Side-chain edits in a minibinder against a bacterial tyrosine kinase

The target is a non-specific protein-tyrosine kinase from Bacillaceae.

Target sequence: MRCLLSYTNPYSSIAEQYRSTRTNLYFLTKKSGKKILLVTSPKKGAGKTTTLINLAISMVKGNERVLIIDANFRNPSLHTILKLQNRTGLIDVLKGDYSYENVVQQTYIIGLEVLTSGDTRTSALEELGTNKMTELLNRISTSYDTVLIDAPSVLEAAEARFLASKSDGVILITNRFVTKIEEIAKTQKALEVAKATIIGVVLNEKNNSFLEEYFF

Starting binder sequence: MKKIKFDDDNYIVIWIEFINAQVFLKKDEDGLYHLLVNYKGKEKYKVFKSFAEVYEYLLELYDEIKKQ

All structures here are predicted, and every effect on binding is a computed judgement of the modelled interface, not a measurement.

The first step changes the binder from E to Q at position 17, a loop site against target L203 to K206 and F210, and from Y to L at position 62, a helix site against target R176 and E205. The design ranks better and becomes the current lead. The glutamine keeps the backbone hydrogen bond to target L203, the leucine retains R176, and binder K66 now reaches target E205. Neither edit can be credited alone.

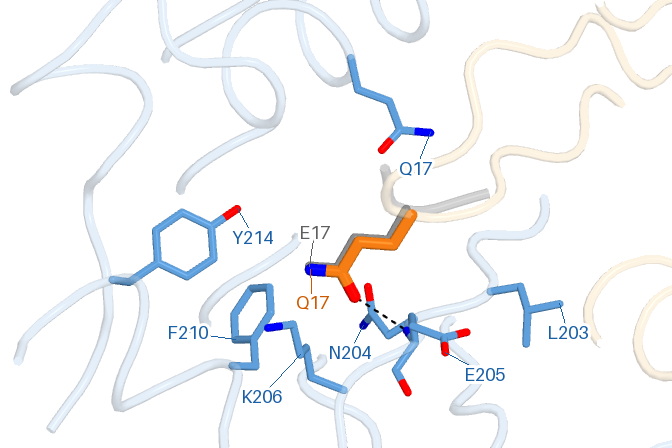
E to Q at position 17, with the old side chain gray, the new orange, and target residues, including L203 to K206, blue. Dashes in these pictures mark polar contacts in a single prediction; some don't hold up in repeat predictions, and the text doesn't count them.

Next come W to I at position 15, a strand site touching target T21, L25 and G200 to V202, and F to G at position 18, touching target I14, Q17, E205 and K206. This ranks better, and both edits are kept. The isoleucine meets target N24 and V202 with backbone pairing intact, while binder V13 and F24 gain target F27. Less bulk may let the binder settle differently.

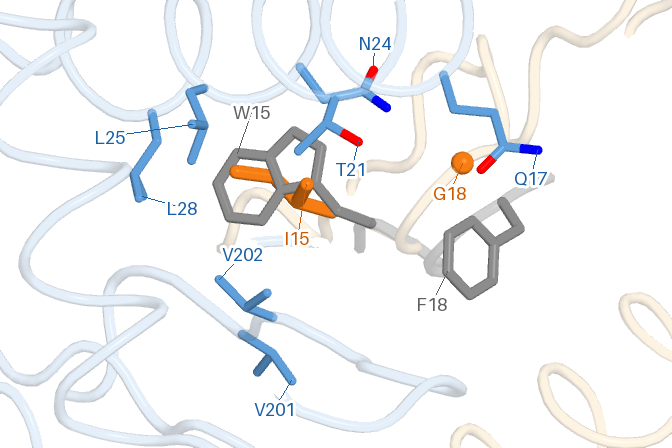
W to I at position 15 and F to G at position 18, with target Q17, N24 and V202.

I to R at position 12 and F to L at position 51 replace residues resting on target I198 to G200 and on I184, Q188 and V201, respectively. The result ranks far worse. The arginine bonds to the target's I198 backbone but loses G200, and the leucine misses V201, suggesting a less well filled hydrophobic patch.

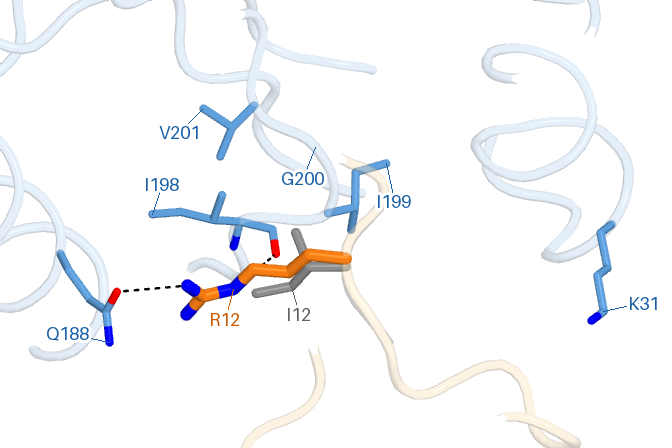
I to R at position 12, with target I198 to V201.

The following step pairs Q to L at position 17, which hydrogen-bonds to the target backbone at E205 and K206, with A to Q at position 21, which grazes target N24. It ranks far worse. The leucine trades those bonds for contact with target Q17, Y18 and V202, and the glutamine finds no lasting partner. Either edit could be responsible.

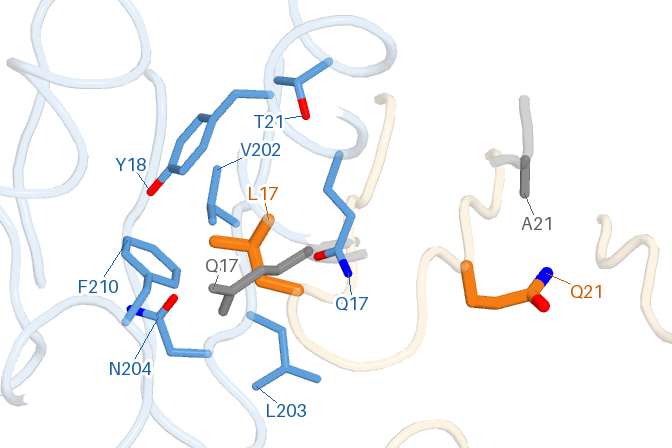
Q to L at position 17 and A to Q at position 21, with target Q17, Y18 and V202.

Q to E at position 17, beside target N204 to K206, accompanies N to I at position 38, which has no stable target contact. The ranking is about the same. Glutamate preserves the bonds to target L203 and E205, which may make it an adequate substitute.

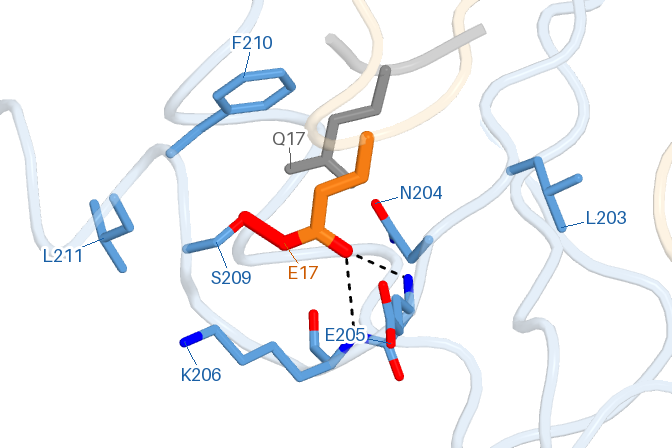
Q to E at position 17, with target L203, E205 and S209.

D to E at position 9, lightly touching target K31 and S32, comes with Y to R at position 55, whose tyrosine hydrogen-bonds to target T174 and covers I181, I184 and L203. The pair ranks worse. The glutamate meets target K31, and the arginine bonds to the target backbone at N175, R176 and T179, probably a poor exchange for the ring's nonpolar contacts.

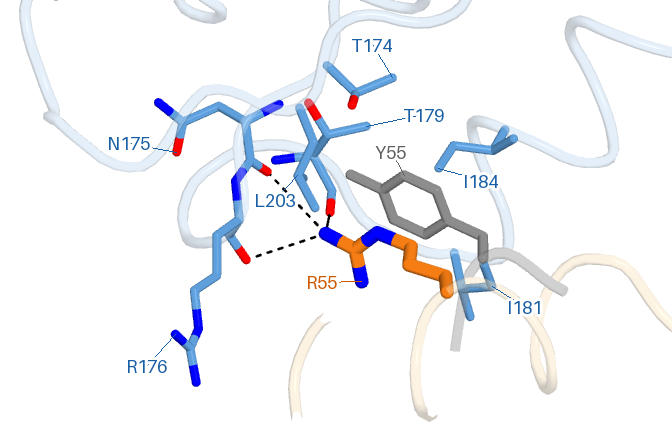
Y to R at position 55, with target T174, R176, I181 and I184.

One step combines D to K at position 9, near target K31; I to L at position 12, on I198 to G200; Q to Y at position 17, along L203 to K206; and L to R at position 62, on R176 and E205. It ranks worse. The lysine has no partner, the leucine loses target G200, and the tyrosine keeps only its backbone bond. The arginine pairs with target E205 but may be repelled by nearby R176.

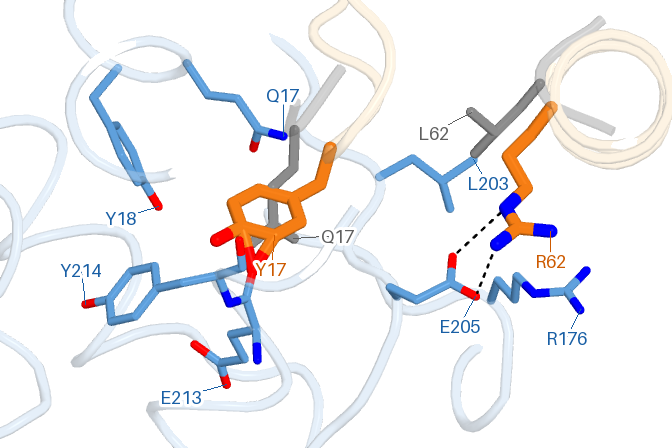
Q to Y at position 17 and L to R at position 62, with target R176, L203 and E205.

With I to L at position 16, on target L203, and L to Y at position 62, on target R176 and E205, the design ranks about level with the current lead. Those contacts persist and the tyrosine adds target L203, so both sites seem to allow some variation in shape.

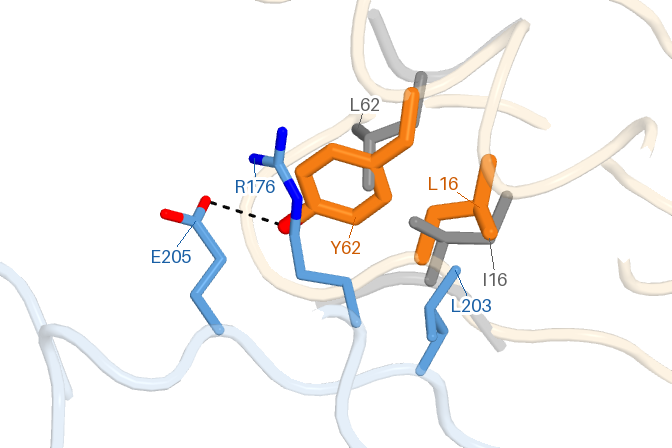
L to Y at position 62 and I to L at position 16, with target R176, L203 and E205.

Q to E at position 17, along target L203 to K206, is now joined by A to P at position 21, marginally touching target N24. This version ranks far worse. The glutamate keeps most contacts, and the proline makes no steady ones. Because glutamate is tolerated earlier, the likelier cause is proline constraining the binder's loop.

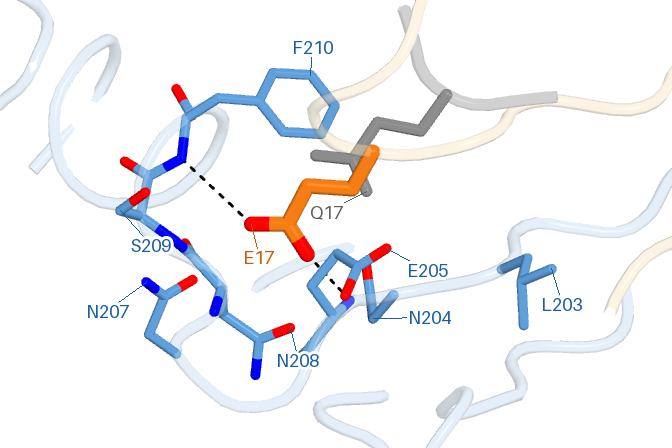
Q to E at position 17, with target L203 to E205 and F210.

The next edits are Q to M at position 22, near target N24 and F27; K to S at position 27, salt-bridged to target E192; F to L at position 51, on target I184, Q188 and V201; and L to P at position 59, on target R176 and L203. Together they rank worse. Methionine gains contact with the target helix, but the salt bridge disappears, position 51 loses V201 and position 59 loses L203. Proline may also distort the binder's helix.

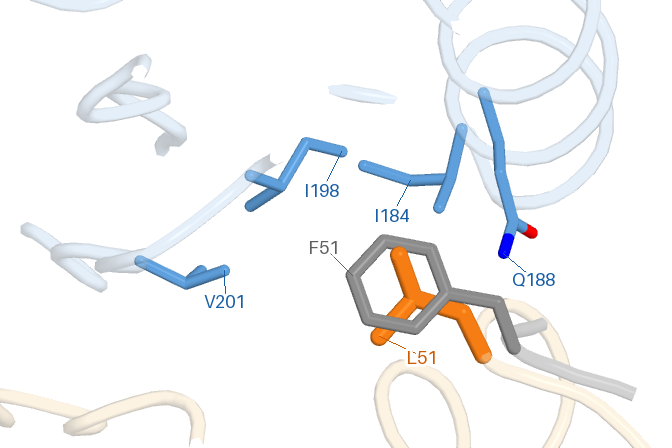
F to L at position 51, with target I184, Q188 and V201.

G to A at position 18, brushing target Q17, and Y to F at position 33, hydrogen-bonded to target Q188, leave the ranking essentially unchanged. Alanine reaches target E205, while phenylalanine lacks the hydroxyl for the Q188 bond, which appears dispensable here.

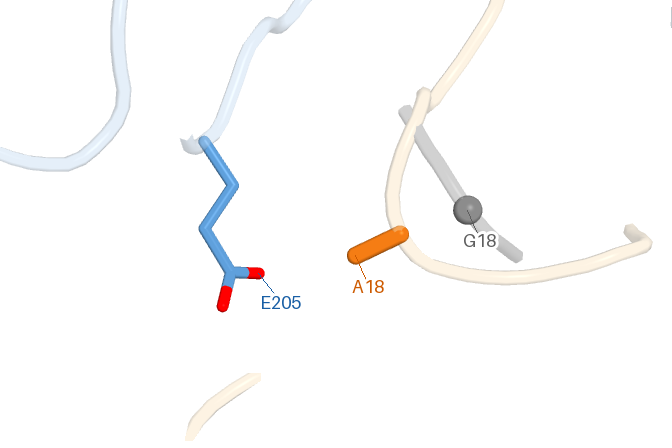
G to A at position 18, with target E205 and the old binder overlaid on the new pose.

Another step makes Y to G at position 11 and I to L at position 19, backbone-bonded to target K31 and S20 respectively, plus I to L at position 14, on target V201, and E to D at position 56, on target I181. It ranks far worse. Both bonds vanish, and binder I12 loses target I198 and I199. Glycine may loosen the entry to the strand.

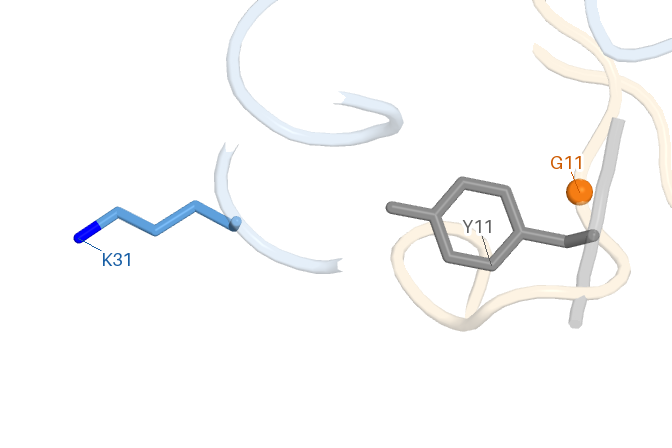
Y to G at position 11, with target K31.

I to A at position 16 and L to T at position 59, both on target L203, are tried with F to H at position 24, on target F27, and E to K at position 56, on target I181. The combination ranks far worse. Lysine keeps its contact, but the smaller residues miss L203 and histidine leaves F27, pointing to lost hydrophobic packing.

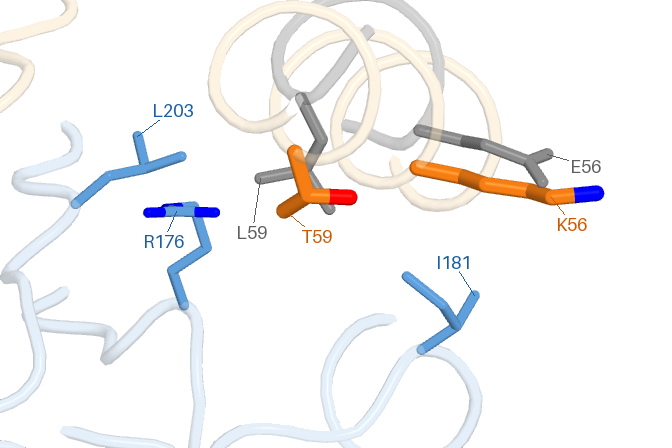
L to T at position 59 and E to K at position 56, with target R176, I181 and L203.

After Q to I at position 17, bonded to target L203, E205 and K206, and N to Q at position 20, on target S20, the design ranks much as the current lead does. The glutamine stays on S20. Isoleucine lies against target Y18, V202 and N204, perhaps offsetting the lost bonds to E205 and K206.

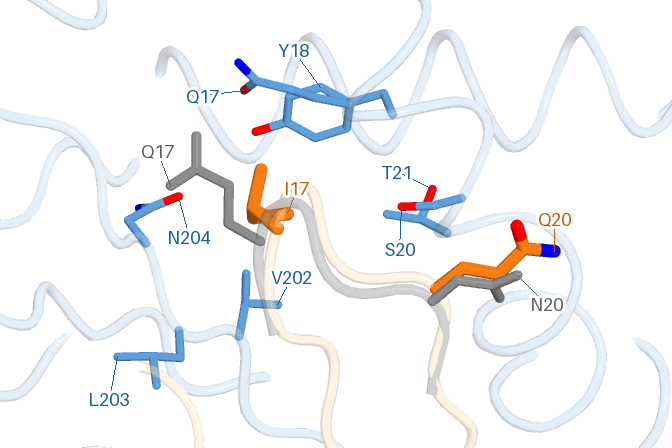
Q to I at position 17 and N to Q at position 20, with target Y18, S20 and V202.

V to L at position 13, on target F27 and L28, and L to G at position 62, on target R176 and E205, accompany Q to R at position 22 and A to K at position 52, which skim target F27 and I181 respectively. This set ranks far worse. Leucine shifts toward target N24 and L25, lysine meets I181, and arginine stays peripheral. Glycine gives up nearly all contact and may destabilize the helix.

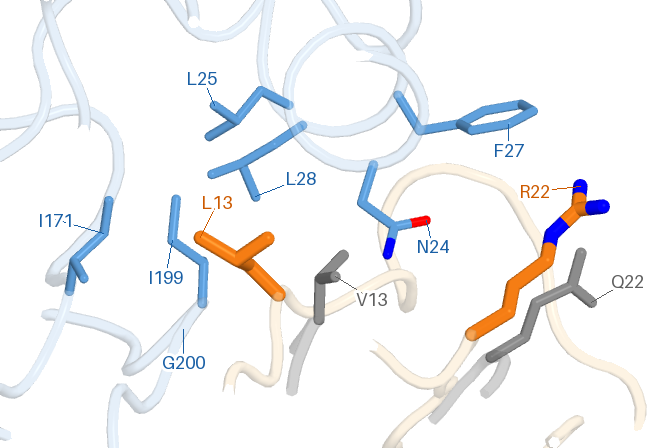
V to L at position 13 and Q to R at position 22, with target N24, L25, F27 and L28.

Then come D to K at position 9, near target S32; N to Q at position 20, on target S20; L to M at position 62, on target R176 and E205; and K to H at position 66, salt-bridged to E205. The ranking holds roughly steady. Lysine meets target S32, glutamine bonds to target E16, methionine exchanges R176 for L203, and histidine hydrogen-bonds to E205, plausibly an even trade.

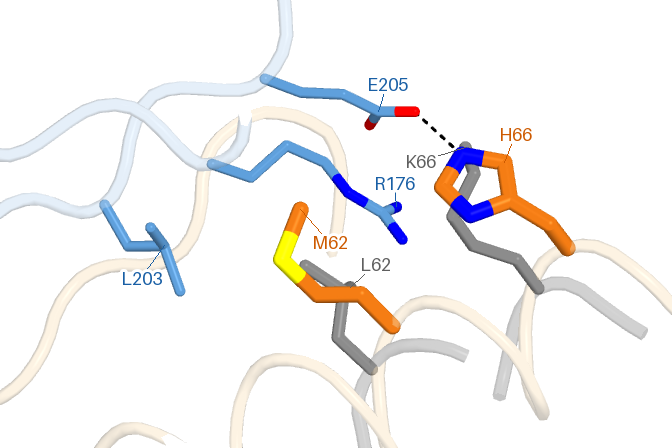
L to M at position 62 and K to H at position 66, with target R176, L203 and E205.

I to V at position 4 and I to L at position 65, neither steadily touching the target, join I to L at position 16, on target L203, and N to D at position 20, on target S20. The design ranks better and becomes the current lead. Binder L16 keeps its contact, the aspartate adds target R19, and binder Q17 and G18 bond to target N208 and Q17, respectively. An acid near arginine may help, though no edit is isolated.

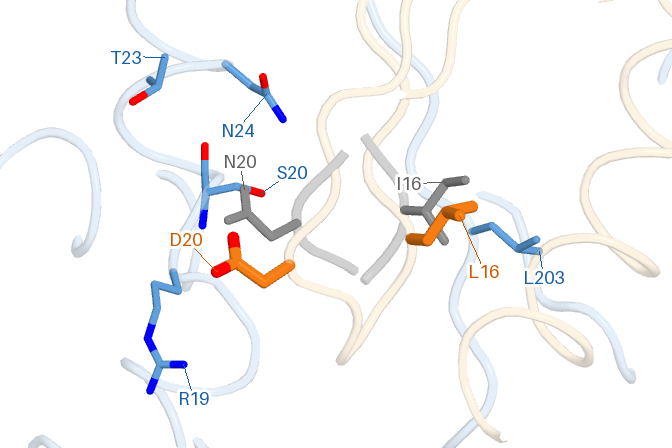
N to D at position 20 and I to L at position 16, with target R19, S20 and L203.

D to N at position 9, on target S32, is paired with L to F at position 62, on target R176, L203 and E205. The result ranks far worse. The binder shifts: asparagine loses contact, phenylalanine keeps only L203, and binder I12 leaves target I198 to G200. Since tyrosine is tolerated earlier at position 62, ring size alone does not explain this.

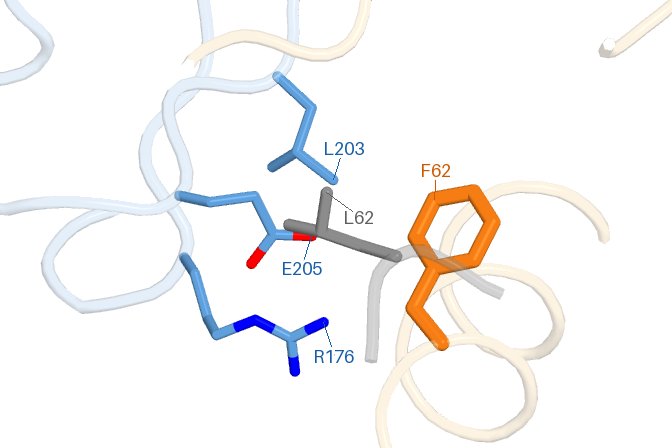
L to F at position 62, with target R176, L203 and E205.

The best design carries V4, I15, L16, Q17, G18, D20, L62 and L65. It ranks far better than the start, and its interface is predicted with confidence.

Final binder sequence: MKKVKFDDDNYIVIILQGIDAQVFLKKDEDGLYHLLVNYKGKEKYKVFKSFAEVYEYLLELLDELKKQ

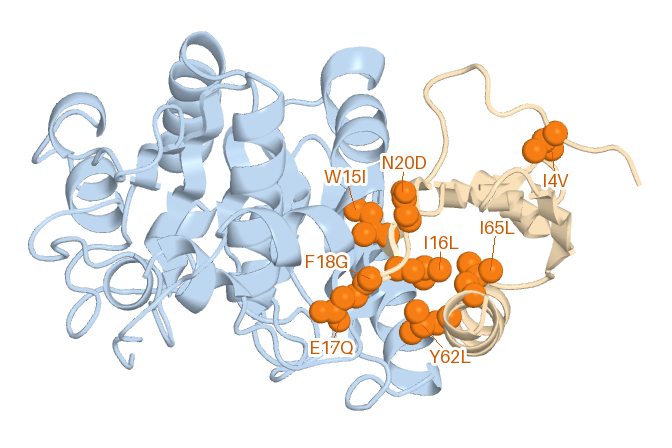
The final complex, with the target pale blue, the binder pale orange and side chains differing from the start as orange spheres.

The predictions favor a binder strand whose backbone, at positions 13, 15 and 17, pairs with target I199, V201 and L203. Aliphatic side chains suit positions 12 to 16. In the adjoining loop, position 17 accepts glutamine, glutamate or isoleucine, position 18 does well with glycine or alanine, and the best design places aspartate at position 20 near target R19. Binder F24 covers target F27.

On the binder's helix, the predictions favor aromatic F51 and Y55 over the patch around target I184, leucine at position 59 against target R176 and L203, and leucine, methionine or tyrosine at position 62. Binder D63 and K66 complement the charges of target R176 and E205. The cautions all come from combined edits, but the predictions argue against arginine at positions 12, 55 or 62, shrinking the hydrophobic residues at positions 16, 51 or 59, glycine at positions 11 or 62, and glutamine or proline in place of binder A21.